The site on ribosomal protein S27 posed a problem of mixed chemistry. Across a helix, a strand and nearby loops, hydrophobic side chains lay among charges of both signs and exposed backbone groups. A binder had to cover the greasy surface while replacing the hydrogen bonds that polar groups would otherwise make with water.

Target sequence: MGALGGAVLLLAGAAAAAQESARPIIACETLVGLRQLMGDGATDHMTALTRLPRHPACRLVPRDRVGAAEQRAMIGGAPFECLTVRHEGRCGWVMP

Starting minibinder, 87 residues: MIERVLEEIERELRRLGGNSEALRLAYEIVDSAMGVVRLLGRRSSPAFRRYKRRALRAIRAALRAVRADRRAARLLRRLYRRIRAAA

Here is the predicted structure of the unmutated complex.
């Protein structure tokens, strides 16, 4: 009965670290679409996730498919970036 | 309504944006027109008037740049009329 506790603790630490690195990125086809998502109260990742069904220009992109900024724009005094997405001909606009 | 027309314009100008002029104008229009939208509740403010003038100027420049493409021009004229009427 006493040998099970130690092994469980070691496994928990490894799982937590892997989970954080897997979070996908929210990207929008158009800068207008991103601004509409953010105007729907989506100023953080979790809130943005709950709003996605109402914003068809925006979707989840796996983090490992996202590359460098291809374009930049200043909108409402805030900097926005359009990041390259592997296997797509257009970059995706991401929340700053 | 303005936002939907604006998104269609962004897509059209990006489709035509093999040249940097069309792409630059697309983002100028987005910046200024979204400023107008944000300030529709404050139409008497200097900031609103400034965004409105910027938007109308950028749309006119875009109309000159896309003169051969009838769909882009039609969308730009629709946006122009709506921004002008926002006073």

Nothing was measured in a laboratory: all structures and effects were computed. Each candidate carried edits to the binder and was compared with the parent, the best design up to that point.

## Candidate 1: R11P+M34R

The binder's Arg11, on helix 1, formed a salt bridge with target Glu29 and touched Thr30, while its Met34, on helix 2, lay against target Arg35. For R11P+M34R, the prediction was reduced binding. No reliable pose emerged. Proline may have disrupted the helix, or the new arginine may have repelled target Arg35, but the effects could not be separated.

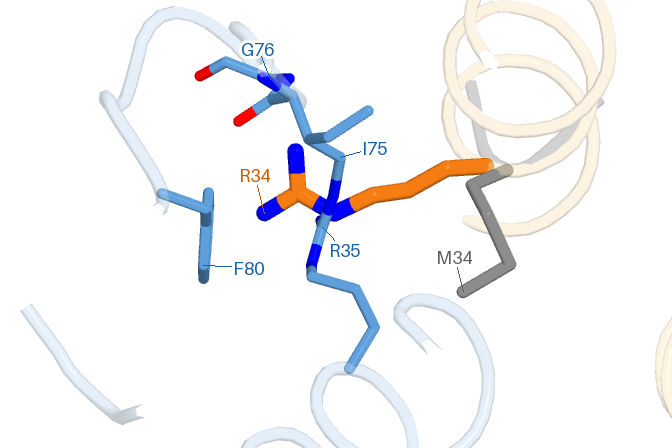
M34R laid onto the parent's pose near target Arg35 and Ile75, with the old side chain gray, the new one orange and target residues blue. Each close-up shows one of several predicted models, with close polar atoms joined by dashes; a bond that most other predictions lack is treated as absent in the text.

## Candidate 2: E10D

Binder Glu10 rested against target Thr30 and Leu31 and hydrogen-bonded to the backbone of Leu31 and Val32. In the modelling, E10D seemed to bind far less strongly than the parent. The binder could not be placed confidently. Aspartate kept the charge but was one methylene shorter, so it probably failed to reach that backbone.

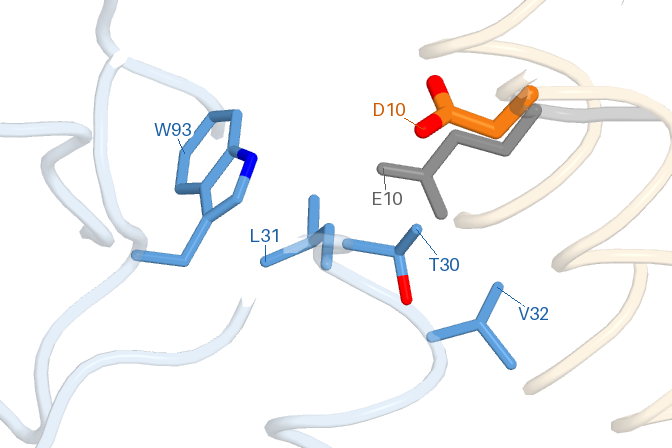
E10D laid onto the parent's pose beside target Thr30, Leu31 and Val32.

## Candidate 3: L6Y+R14Y

Binder Leu6 touched target Val32, and binder Arg14 hydrogen-bonded to the backbone of target Glu29, near the like charge of Arg90. Were the binder to take on L6Y+R14Y, the predicted result would be a large loss of binding. No dependable pose was found, and either bulky ring might have been responsible.

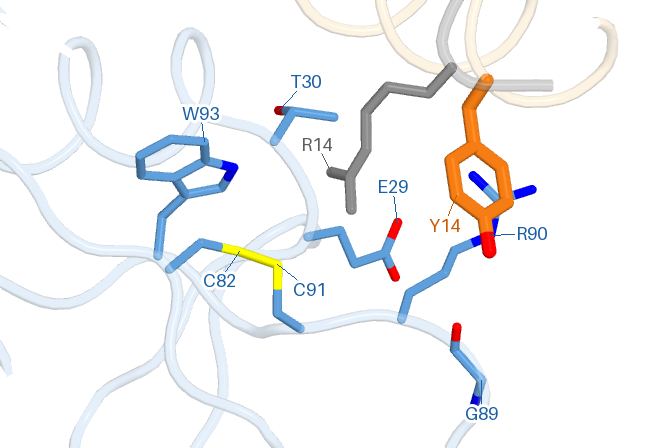
R14Y laid onto the parent's pose near target Glu29, Arg90 and Trp93.

## Candidate 4: D31L+R38L

Binder Asp31 touched target Ile75 and hydrogen-bonded to the Gly76 backbone, while binder Arg38 sat near target Arg35. The D31L+R38L variant was computed to bind far less tightly than the parent. Its pose was uncertain. Losing the aspartate's hydrogen bond may have outweighed any relief of charge repulsion, though neither edit was tested alone.

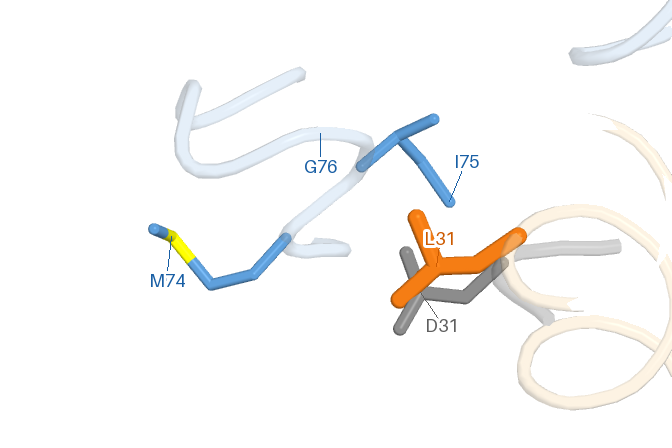
D31L laid onto the parent's pose beside target Met74, Ile75 and Gly76.

## Candidate 5: G35E+I83V

Neither Gly35, on binder helix 2, nor Ile83, on helix 4, made steady contact with the target. Compared with the parent, G35E+I83V produced tighter predicted binding, and both edits were carried forward. The new Glu35 formed a salt bridge with target Arg35, which no longer lay close to binder Arg38. Binder Val83 made no steady contact, so the charge pair was the likelier cause, although no candidate isolated it.

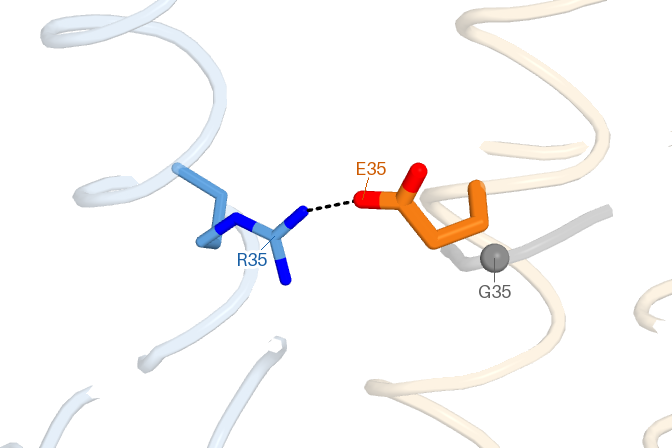
G35E beside target Arg35.

## Candidate 6: Y27N

Binder Tyr27, on helix 2, hydrogen-bonded to target Gln71 and leaned on Ala73 and Trp93. For Y27N, the prediction was enhanced binding, and this became the parent. Asn27 kept the contact with target Ala73, while binder Arg14 took over target Gln71 and Trp93. Removing the ring apparently made room for the arginine.

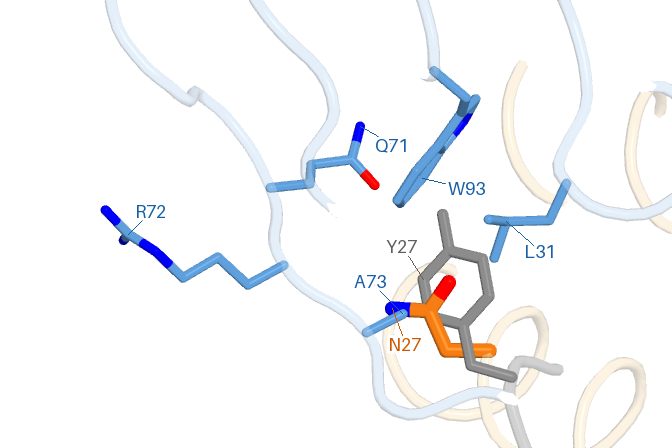
Y27N among target Gln71, Ala73 and Trp93.

## Candidate 7: R11S+E35Y

Binder Arg11 paired with target Glu29 and touched Thr30, and binder Glu35 paired with target Arg35. As modelled, R11S+E35Y appeared to bind much less strongly than the parent. The serine only grazed target Thr30 and Arg90, and the tyrosine lay against target Gly76. The loss of both salt bridges was a plausible cause, with each one's share unknown.

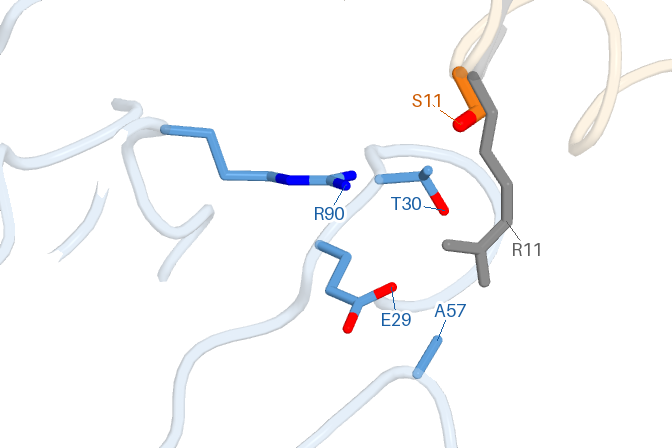
R11S near target Glu29, Thr30 and Arg90.

## Candidate 8: I9V

Binder Ile9, on helix 1, had no steady contact with the target. Were the binder to adopt I9V, the expected result would be improved binding, so the edit was carried forward. Val9 made no steady contact either, and the interface contacts did not explain the gain.

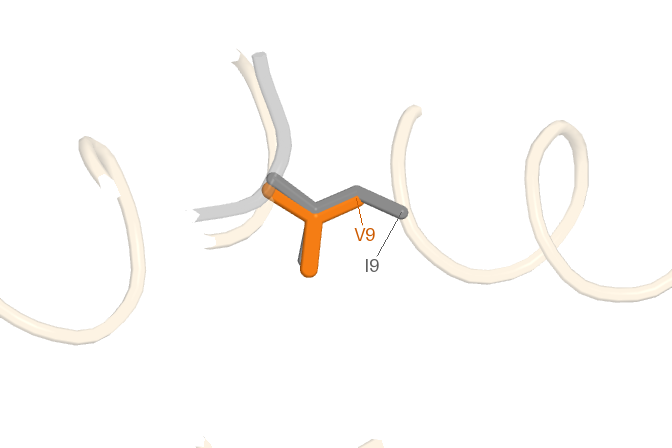
I9V, with no target residue close enough to be drawn.

## Candidate 9: L6Y

L6Y, this time alone, replaced the binder leucine that touched target Val32. The variant was predicted to bind far less tightly than the parent. No trustworthy pose resulted, suggesting that the ring did not fit. This edit might therefore have sufficed for the loss in candidate 3.

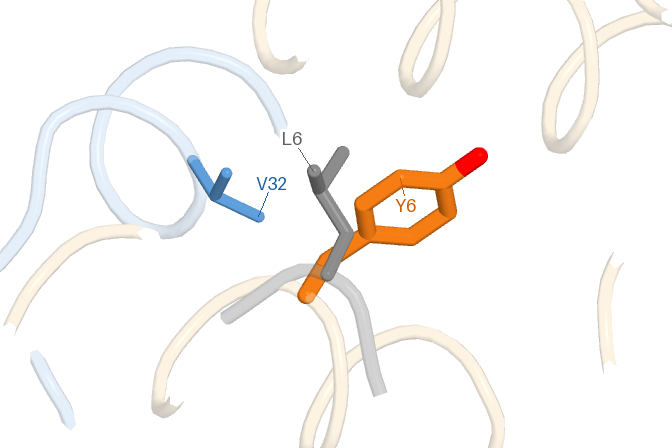
L6Y beside target Val32.

## Candidate 10: L6F

L6F put a ring without a hydroxyl in place of the same leucine against target Val32. Relative to the parent, it produced much looser computed binding. The phenylalanine still touched Val32, but hydrogen bonds from binder Glu3 to target Gln36 and from binder Asn27 to the target Arg72 backbone disappeared. Aromatic bulk thus seemed the problem common to both substitutions.

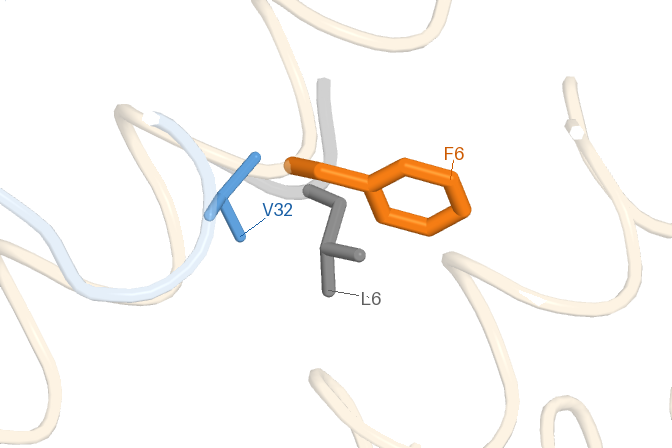
L6F beside target Val32.

## Candidate 11: D31E

D31E lengthened the binder aspartate that touched target Ile75 and bonded to the Gly76 backbone. The prediction was reduced binding. Glu31 lay against target Met74 instead, and its neighbours rearranged: binder Glu35 picked up the Gly76 bond, binder Asn27 traded target Arg72 and Ala73 for Gln71, and binder Glu3 lost its bond to target Gln36. The extra methylene probably shifted helix 2 into a poorer fit.

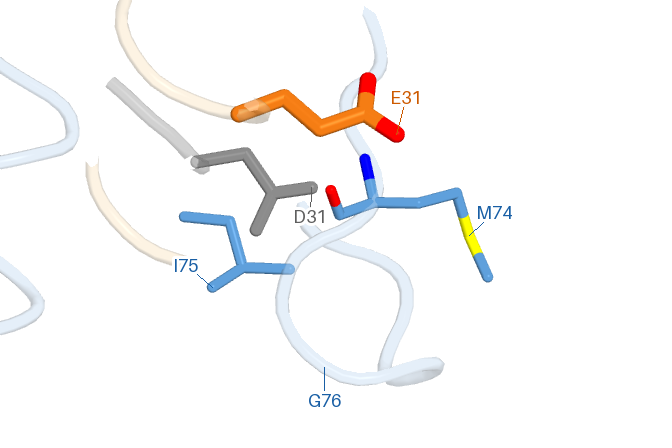
D31E beside target Met74, Ile75 and Gly76.

## Candidate 12: E10F

E10F removed the binder carboxylate that held the backbone of target Leu31 and Val32. In the prediction, this variant seemed to bind far less strongly than the parent. The ring lay against target Leu31 and Trp93, and some new contacts formed elsewhere, but binder Glu3, Glu7 and Arg11 lost their polar links to target Gln36, Thr30 and Glu29, respectively. Hydrophobic contact apparently could not replace that network.

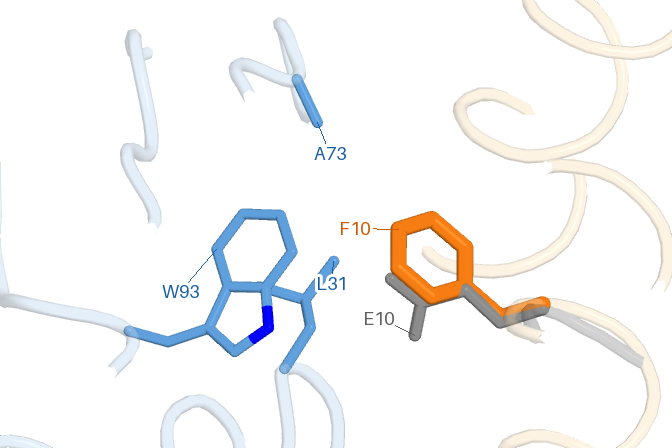
E10F near target Leu31 and Trp93, with the parent laid onto the new pose.

## Candidate 13: E10Y

E10Y exchanged the same backbone-bonding glutamate for a ring with a hydroxyl. Were the binder to take it on, the computed result would be a large loss of binding. The tyrosine touched target Leu31 without restoring the backbone bonds, and binder Arg11 lost target Glu29 and Thr30. New contacts, including a salt bridge from binder Asp31 to target Arg35, did not compensate. Position 10 seemed to need both the carboxylate and the reach of glutamate.

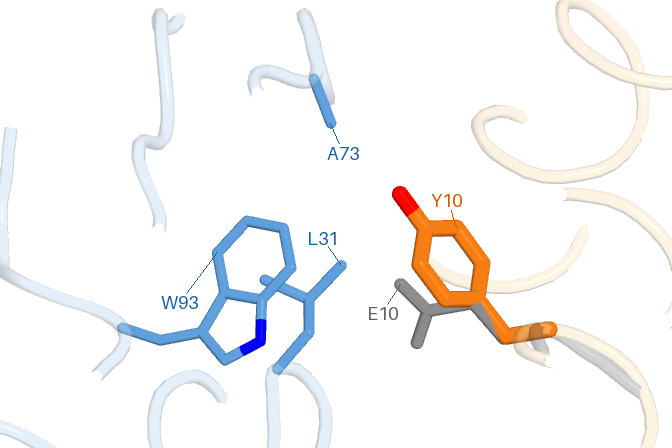
E10Y near target Leu31 and Trp93, with the parent laid onto the new pose.

## Candidate 14: L6V

L6V shortened the binder leucine facing target Val32. The variant was predicted to bind about as tightly as the parent, which was retained. Valine kept the Val32 contact, although binder Glu3 lost its hydrogen bond to target Gln36. The position apparently tolerated a smaller aliphatic group, and losing that bond alone was unlikely to explain the earlier declines.

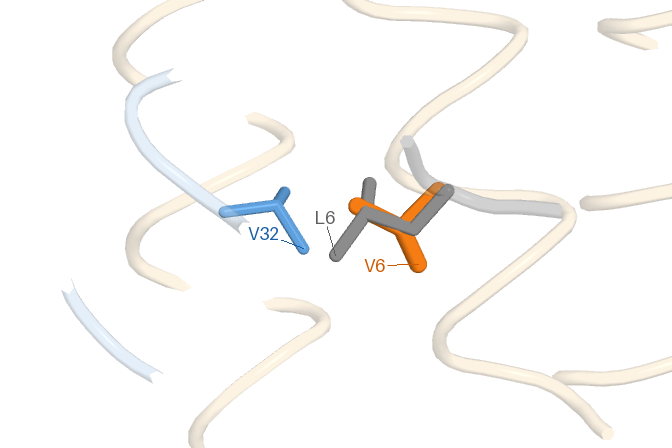
L6V beside target Val32.

## Candidate 15: R14L

Binder Arg14 hydrogen-bonded to target Gln71 and lay against Trp93. Set against the parent, R14L produced far looser predicted binding. Leucine only brushed Gln71, and binder Asp31 lost its bond to the target Gly76 backbone. A shorter, nonpolar side chain presumably could not supply arginine's combination of reach and hydrogen bonding.

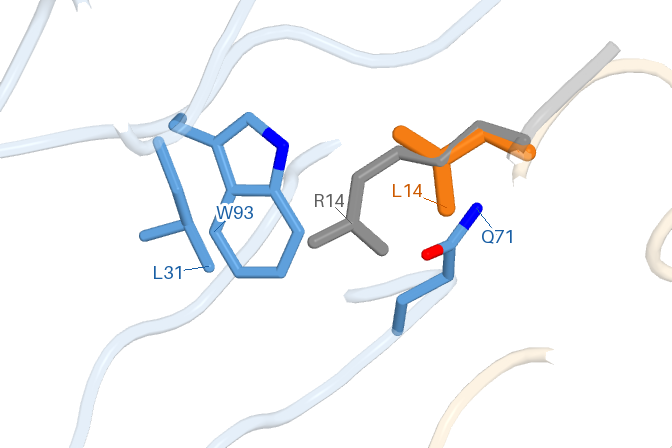
R14L near target Leu31, Gln71 and Trp93.

## Candidate 16: R14D

R14D reversed the charge of the binder residue engaging target Gln71 and Trp93. The prediction was reduced binding. Asp14 made no steady target contact, again consistent with a need for arginine's reach. The contacts did not explain why aspartate cost less than leucine.

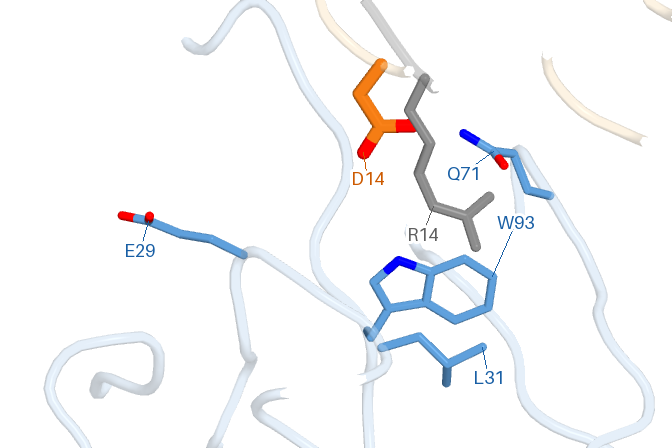
R14D near target Glu29, Gln71 and Trp93.

## Candidate 17: E7R

Binder Glu7 hydrogen-bonded to target Thr30 and touched both Thr30 and Val32. As computed, E7R seemed to bind much less strongly than the parent. Arginine kept the packing but not the hydrogen bond, and binder Arg11 lost contact with target Thr30. Losing an acceptor probably mattered, as might placing a positive charge one helical turn from Arg11.

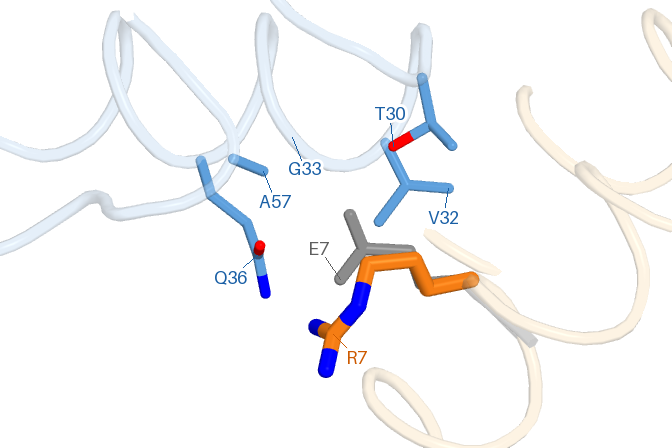
E7R near target Thr30, Val32 and Gln36.

## The resulting design

The best design combined I9V+Y27N+G35E+I83V and was predicted to bind far better than the start, with a confidently modelled interface.

Final sequence: MIERVLEEVERELRRLGGNSEALRLANEIVDSAMEVVRLLGRRSSPAFRRYKRRALRAIRAALRAVRADRRAARLLRRLYRRVRAAA

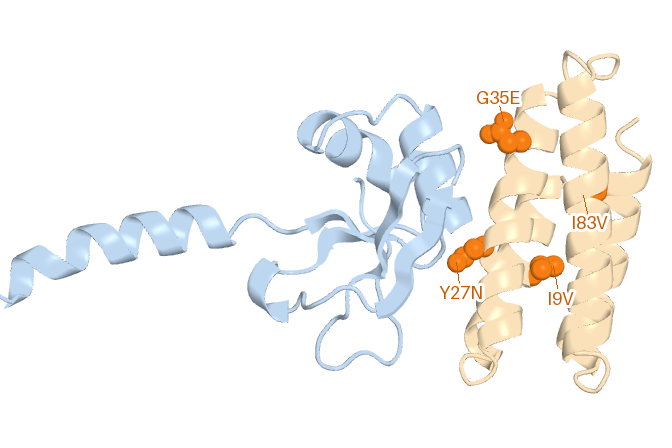
The whole final complex, with the target pale blue, the binder pale orange and side chains that differ from the start as orange spheres.

On binder helix 1, the predictions favored Glu10 to reach the backbone of target Leu31 and Val32, Glu7 to bond with target Thr30, and Arg14 to span target Gln71 and Trp93. Binder position 6 suited leucine or valine against target Val32. On helix 2, they favored a compact asparagine at 27 and a short aspartate at 31 beside target Ile75 and Gly76, while binder Val30 and Met34 supplied packing. Salt bridges from binder Arg11 to target Glu29 and from binder Glu35 to target Arg35 also appeared useful, though they were tested only through paired edits. Valine was preferred at binder position 9 for reasons the contacts left open.

The predictions disfavored aromatic rings at binder positions 6 and 10, a change of acid length at 10 or 31, a positive charge at 7, and shorter replacements for Arg14. Overall, they favored modest hydrophobic groups surrounded by polar side chains matched to their partners in both chemistry and length.